# Side-chain replacements in a minibinder for an ArnR1-like domain

Target, an ArnR1-like winged helix-turn-helix domain-containing protein from Thermoplasmata: MNFIIKLLIMEEGFVLSNKFRKVVFNELITSDANARDISKKHHIPLSAVERAIKDLEGAGLIKEDKDRYTLTKEGEKLAEKLKRQMI

Starting design, an 83-residue minibinder: SDKELEEILELIKNPKSLDELKKALKKVVEYAKKNPGPAAEKALEKAADEFFKFYDENKDKYDEEDLSAVYSFVFFELKRFAQ

Here is the predicted structure of the unmutated complex.
Amino acid sequence: MNFIIKLLIMEEGFVLSNKFRKVVFNELITSDANARDISKKHHIPLSAVERAIKDLEGAGLIKEDKDRYTLTKEGEKLAEKLKRQMI
Amino acid sequence: SDKELEEILELIKNPKSLDELKKALKKVVEYAKKNPGPAAEKALEKAADEFFKFYDENKDKYDEEDLSAVYSFVFFELKRFAQ
Repeated sequence: MNFIIKLLIMEEGFVLSNKFRKVVFNELITSDANARDISKKHHIPLSAVERAIKDLEGAGLIKEDKDRYTLTKEGEKLAEKLKRQMI
Repeated sequence: SDKELEEILELIKNPKSLDELKKALKKVVEYAKKNPGPAAEKALEKAADEFFKFYDENKDKYDEEDLSAVYSFVFFELKRFAQ
């Protein structure tokens, strides 16, 4: 039980500890997107966006639907948690 | 053994390098595989706690990209074990 809680804390830090994962995750809170859209909108190299997407997908926080990405249920829970930590 | 775990946790607490830290985290996972059940969960909880402390206390001492990579390594190792 306590170990699972610590994994959830680490999950938050996993997103926040990398600037590209942070940008991609925050973008997907508000809209579905593919890697090219995120790359163009945020002026980030496509390869960096693709790596961040792979990392977030591997963590179970986002999923691909057709050629776009959305938050999973776990990703949505993390998004709600991050909102509560903001002013 | 408890002594084995304490030695591993000390390496997480005071690593000589980020590589030593990563090796120590792998050793905790190996310890957990050998001691399944409550002992494994307790060992991983302690390791996670020591890593959080290290990360917070050492943010300014290491390159940001190197720490991010170590964080990712630790997170995925622990998550894989929990699945």

The site is mostly helical, covering the target's N-terminal stretch from Asn2 to Arg21 and a patch around Gly58 and Ala59. The binder's helix 3 lies against target Phe3, Lys6 and Met10, while helix 4 runs across Met10, Phe14 and Ala59. All structures and outcomes here come from computation, and none has been checked by experiment. Each variant is made from the running best and compared with it.

## 1. S72A

S72A, in binder helix 4, is predicted to strengthen binding. Ser72 rests against target Phe14 and hydrogen-bonds to Arg21. Alanine keeps only the Phe14 contact, and binder Ser68 also loses a hydrogen bond to Arg21. A methyl group probably suits the aromatic neighbor better than a hydroxyl, and alanine favors helices. This variant becomes the running best.

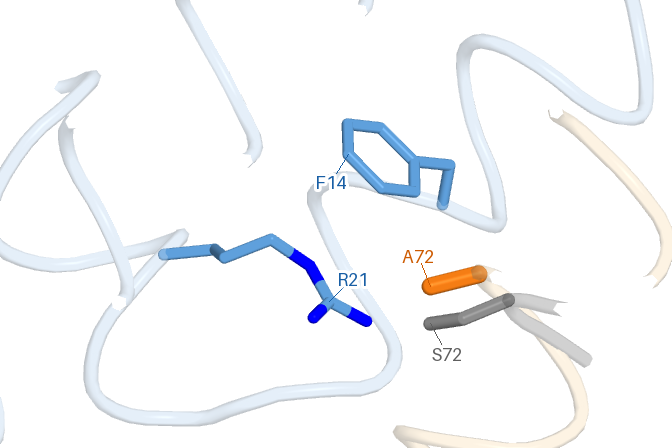
S72A beside target Phe14 and Arg21, with the old side chain gray, the new one orange and target residues blue. In every panel, a dashed line is a polar contact in that particular model; the discussion ignores those that don't recur across predictions.

## 2. Y71H

Y71H is predicted to impair binding severely. Tyr71, on helix 4, spreads over target Met10, Gly13, Phe14 and Ser17. With histidine, the binder has no reliable modelled placement. Glycine leaves room on a helix surface for a broad ring, and the smaller, more polar imidazole may cover that space poorly.

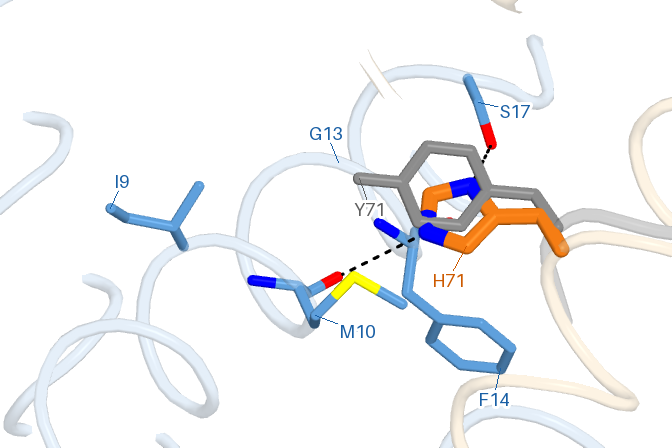
Y71H with target Met10, Gly13, Phe14 and Ser17.

## 3. L44F

The helix 3 replacement L44F is predicted to be harmful. Leucine and phenylalanine both touch target Phe3. Binder Ala48 and Asp49 lose packing against target Lys6, although new contacts appear elsewhere, including Phe51 with target Met10. The larger ring may nudge helix 3 out of its fit, so Leu44 stays.

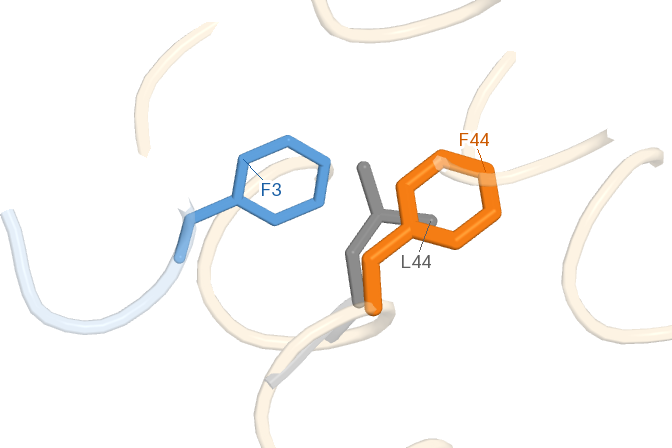
L44F next to target Phe3.

## 4. Y71L

With Y71L, the complex is predicted to be strongly destabilized. The tyrosine's contacts from target Met10 to Ser17 give way to an uncertain binding arrangement. Leucine is nonpolar but shorter and branched, which suggests that hydrophobicity alone cannot stand in for a long, flat side chain.

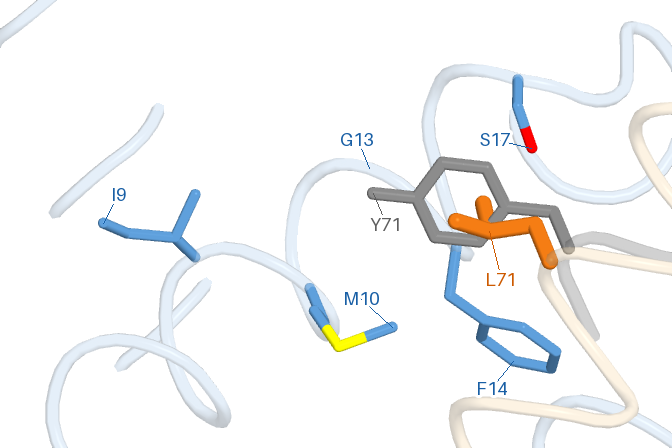
Y71L with target Met10, Gly13, Phe14 and Ser17.

## 5. K79E

K79E is predicted to weaken binding greatly. Lys79, late in helix 4, lies against target Leu7 and Ala59 and forms a salt bridge with target Glu74. The glutamate variant cannot be placed with confidence. Reversing the charge plausibly turns that attraction into repulsion, with the target's acidic Glu11 also nearby.

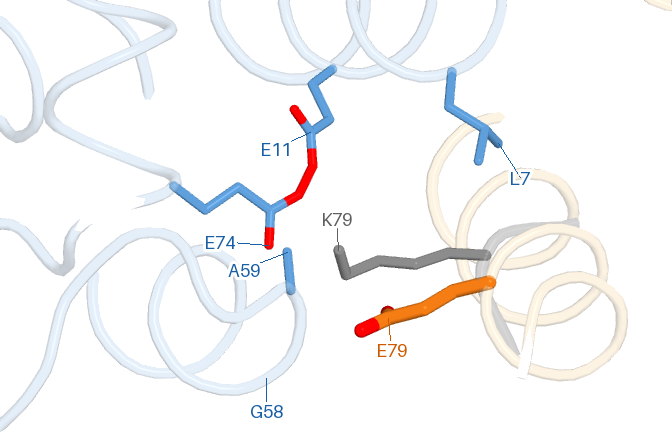
K79E among target Leu7, Glu11, Ala59 and Glu74.

## 6. Y71I

Y71I is predicted to be very harmful. Once more, removing the ring that covers target Gly13 and Phe14 leaves no dependable model of the complex. Isoleucine carries its bulk close to the backbone and probably lacks the reach. Histidine, leucine and isoleucine all lack tyrosine's length and its hydroxyl, so these variants do not separate the two features.

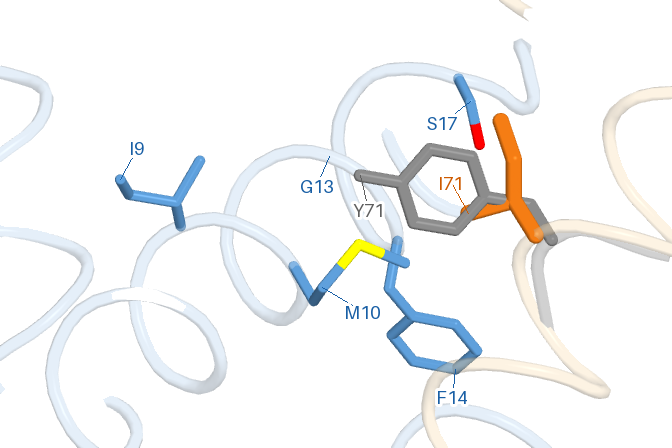
Y71I with target Met10, Gly13, Phe14 and Ser17.

## 7. S68N

Binding is predicted to weaken with S68N. In the running best, Ser68 of helix 4 touches and hydrogen-bonds to target Asn18, while its backbone bonds to Arg21. Asparagine instead leans on target Ser17 and bonds to its backbone, and binder Tyr71 loses contact with that residue. Despite some gains elsewhere, the longer side chain seems to fit this polar corner less well, and serine is kept.

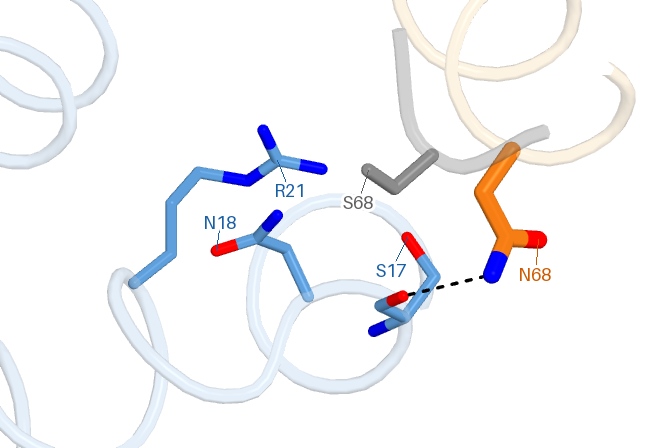
S68N near target Ser17, Asn18 and Arg21.

## 8. E65Y

E65Y is predicted to destabilize the complex markedly. Glu65, early in helix 4, only grazes target Phe20. Tyrosine lies against both Lys19 and Phe20 and hydrogen-bonds to Lys19, so the contacts do not explain the result. Losing a negative charge near the target's basic Lys19 and Arg21 is one possible cost.

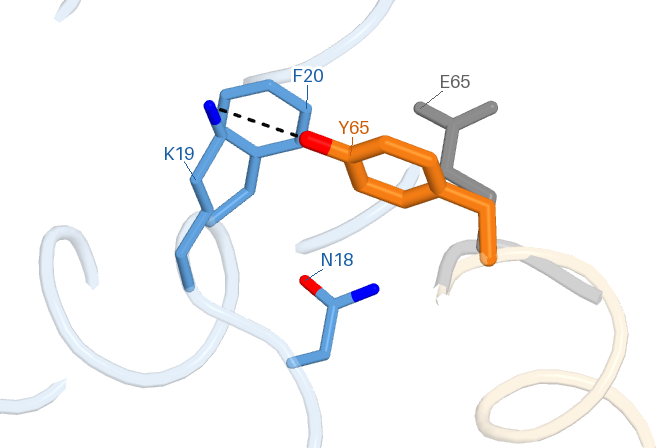
E65Y beside target Asn18, Lys19 and Phe20.

## 9. F75I

F75I is predicted to impair binding. Phe75 sits centrally on helix 4, against target Leu7, Met10, Glu11 and Phe14. Isoleucine keeps the last three and exchanges Leu7 for Ala59. Binder Glu65 gains a salt bridge with target Arg51, while Phe52 loses target Ile9 and Tyr71 loses Gly13. These scattered changes suggest that the binder shifts when a smaller side chain occupies this hollow. Phe75 is retained.

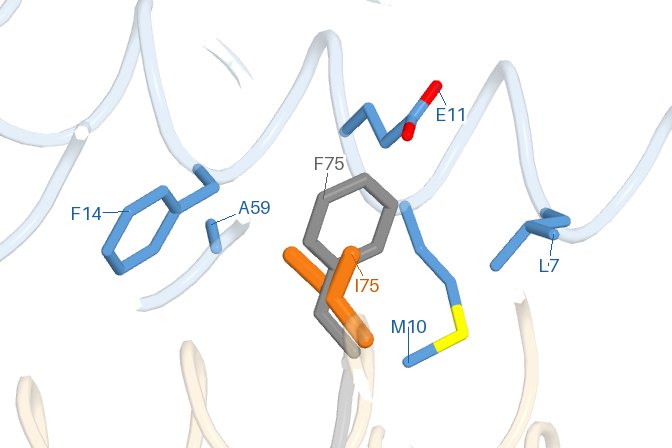
F75I with target Leu7, Met10, Glu11, Phe14 and Ala59, the old binder overlaid on the new pose.

## 10. V74L

V74L is predicted to be harmless, leaving binding about the same. At this helix 4 position, valine and leucine both contact target Met10. Binder Glu64 and Glu65 gain hydrogen bonds to the target and Ala48 loses its contact with target Lys6, with no clear net effect. Either aliphatic side chain appears adequate, and the running best keeps valine.

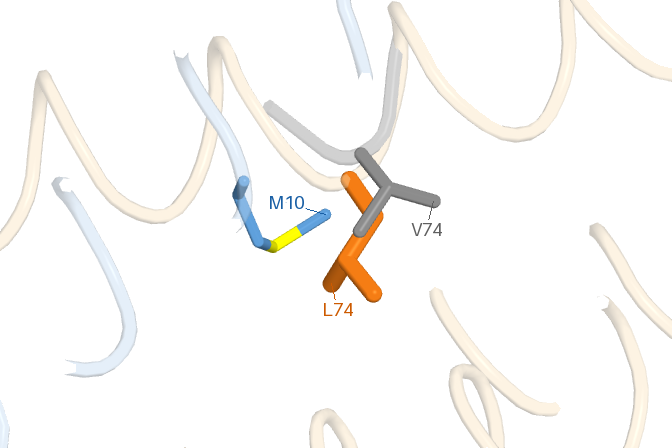
V74L against target Met10.

## 11. E41L

E41L is predicted to be helpful. Glu41, on helix 3, makes only glancing contact with target Met1 and Phe3. Leucine settles against Phe3, and no other contacts change. A nonpolar side chain likely covers this ring better than a carboxylate, which prefers water. E41L joins S72A in the running best.

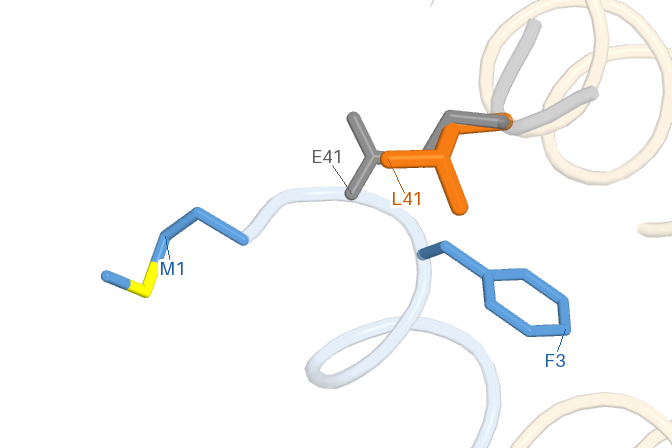
E41L near target Met1 and Phe3.

## 12. P15A

P15A is predicted to weaken binding sharply. Position 15 lies in a binder loop, where neither residue makes lasting contact with the target. Binder Glu45 loses its hydrogen bond to the backbone of target Phe3, and packing increases around Lys6 and Met10, but these distant changes offer no clear explanation. Proline restricts the backbone and may help hold the binder's helices in place.

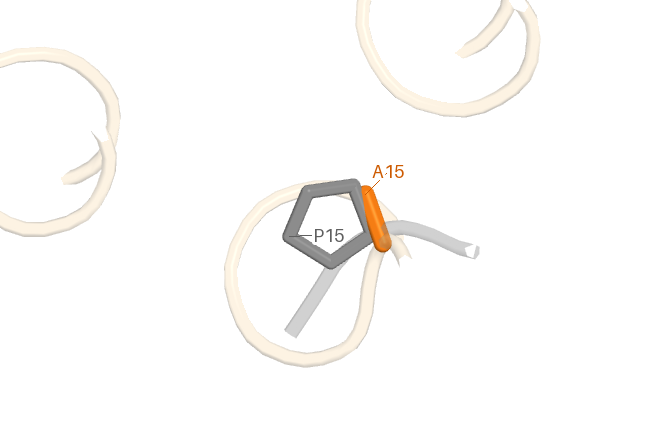
P15A, with no target residue close enough to be drawn.

## 13. F76L

F76L is predicted to do substantial harm to binding. Phe76 on helix 4 spans target Phe14, Asp55, Gly58 and Ala59, whereas leucine reaches only Ala59. The ring apparently bridges two target helices, lying over the space beside Gly58. New polar contacts from binder Tyr71 and Lys79 do not make up for the change.

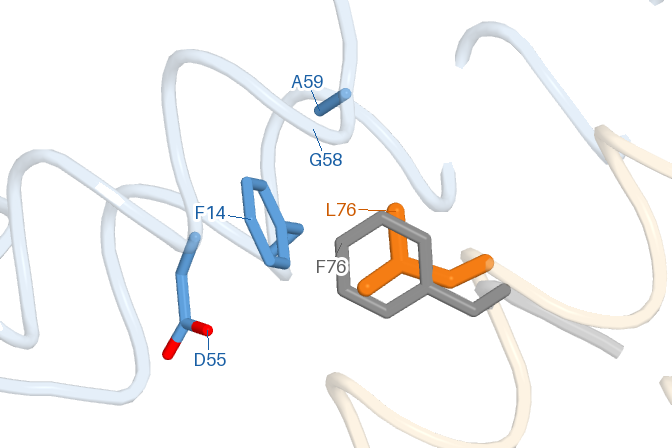
F76L with target Phe14, Asp55, Gly58 and Ala59.

## 14. K79Q

A large loss of binding strength is predicted for K79Q. Glutamine keeps the lysine's contact with target Ala59 and adds a hydrogen bond to its backbone, but the salt bridge to target Glu74 disappears. Since both neutral and acidic replacements fare badly, the positive charge probably matters here.

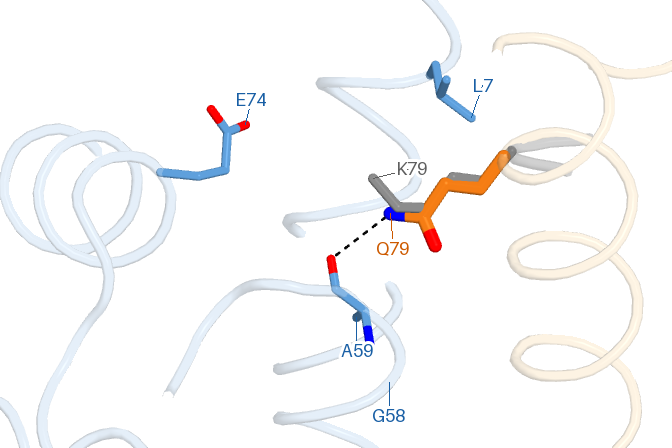
K79Q near target Leu7, Gly58, Ala59 and Glu74.

## 15. L41R

L41R is predicted to destabilize the complex considerably. Arginine only brushes target Phe3, which leucine covers. Binder Leu44 also loses Phe3, and Glu45 loses both its contact with Asn2 and its bond to the Phe3 backbone, though helix 4 gains hydrogen bonds. Leucine fares better than either charged residue, suggesting that nonpolar contact is what counts at this position.

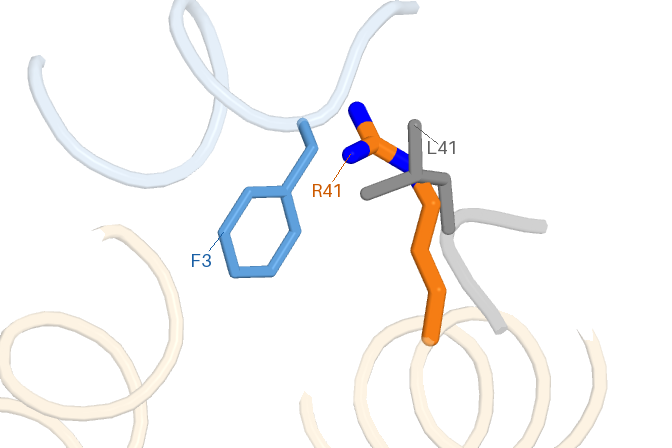
L41R next to target Phe3.

## 16. L78F

L78F is predicted to improve binding. Leu78 on helix 4 touches target Phe3 and Met10, and phenylalanine keeps both partners. Binder Ala82 now reaches Phe3, Glu45 packs against target Lys6, and Glu64 bonds to the backbone of target Lys19. The larger ring probably fills the space between Phe3 and Met10 more completely. The replacement is carried forward.

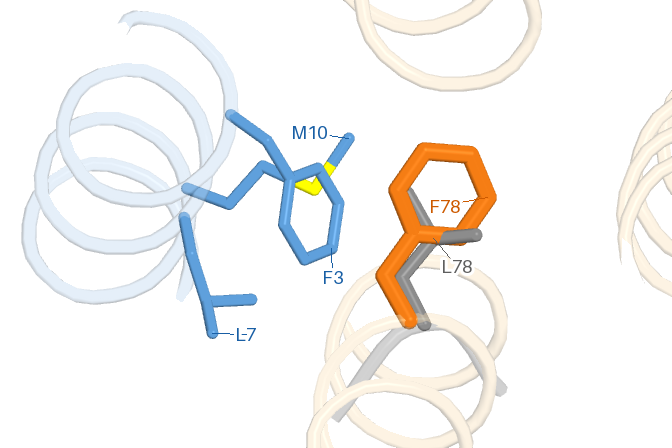
L78F with target Phe3, Leu7 and Met10.

## The resulting design

The best design overall combines S72A, E41L and L78F. It is predicted to bind much more strongly than the starting design, and its interface is modelled with confidence.

Final sequence: SDKELEEILELIKNPKSLDELKKALKKVVEYAKKNPGPAALKALEKAADEFFKFYDENKDKYDEEDLSAVYAFVFFEFKRFAQ

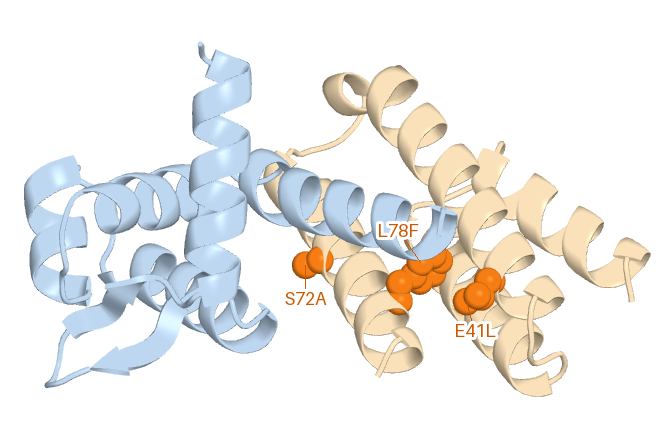
The final complex, with the target pale blue, the binder pale orange and side chains that differ from the start as orange spheres.

## What this target wants from a binder

The predictions favor a continuous nonpolar face over target Phe3, Met10 and Phe14. On helix 4, aromatic rings carry much of it: Tyr71 over target Gly13, Phe75 between Leu7 and Phe14, Phe76 toward Gly58 and Ala59, and Phe78 between Phe3 and Met10. On helix 3, leucine is preferred at positions 41 and 44, both against target Phe3. Alanine suits position 72 beside target Phe14, and position 74 accepts valine or leucine.

Around this face, the models favor a small hydrogen-bonding Ser68 near target Asn18, and binder Glu45 and Asp49 make polar contacts with the Phe3 backbone and Lys6, respectively. Lysine is preferred at position 79, although its salt bridge to target Glu74 is not among the final model's contacts.

The predictions argue against smaller side chains at 71, 75 and 76, charge at 41, a neutral or acidic residue at 79, and extra bulk at 44 or 68. They also favor keeping Glu65 and Pro15, even though these barely meet the target or miss it altogether.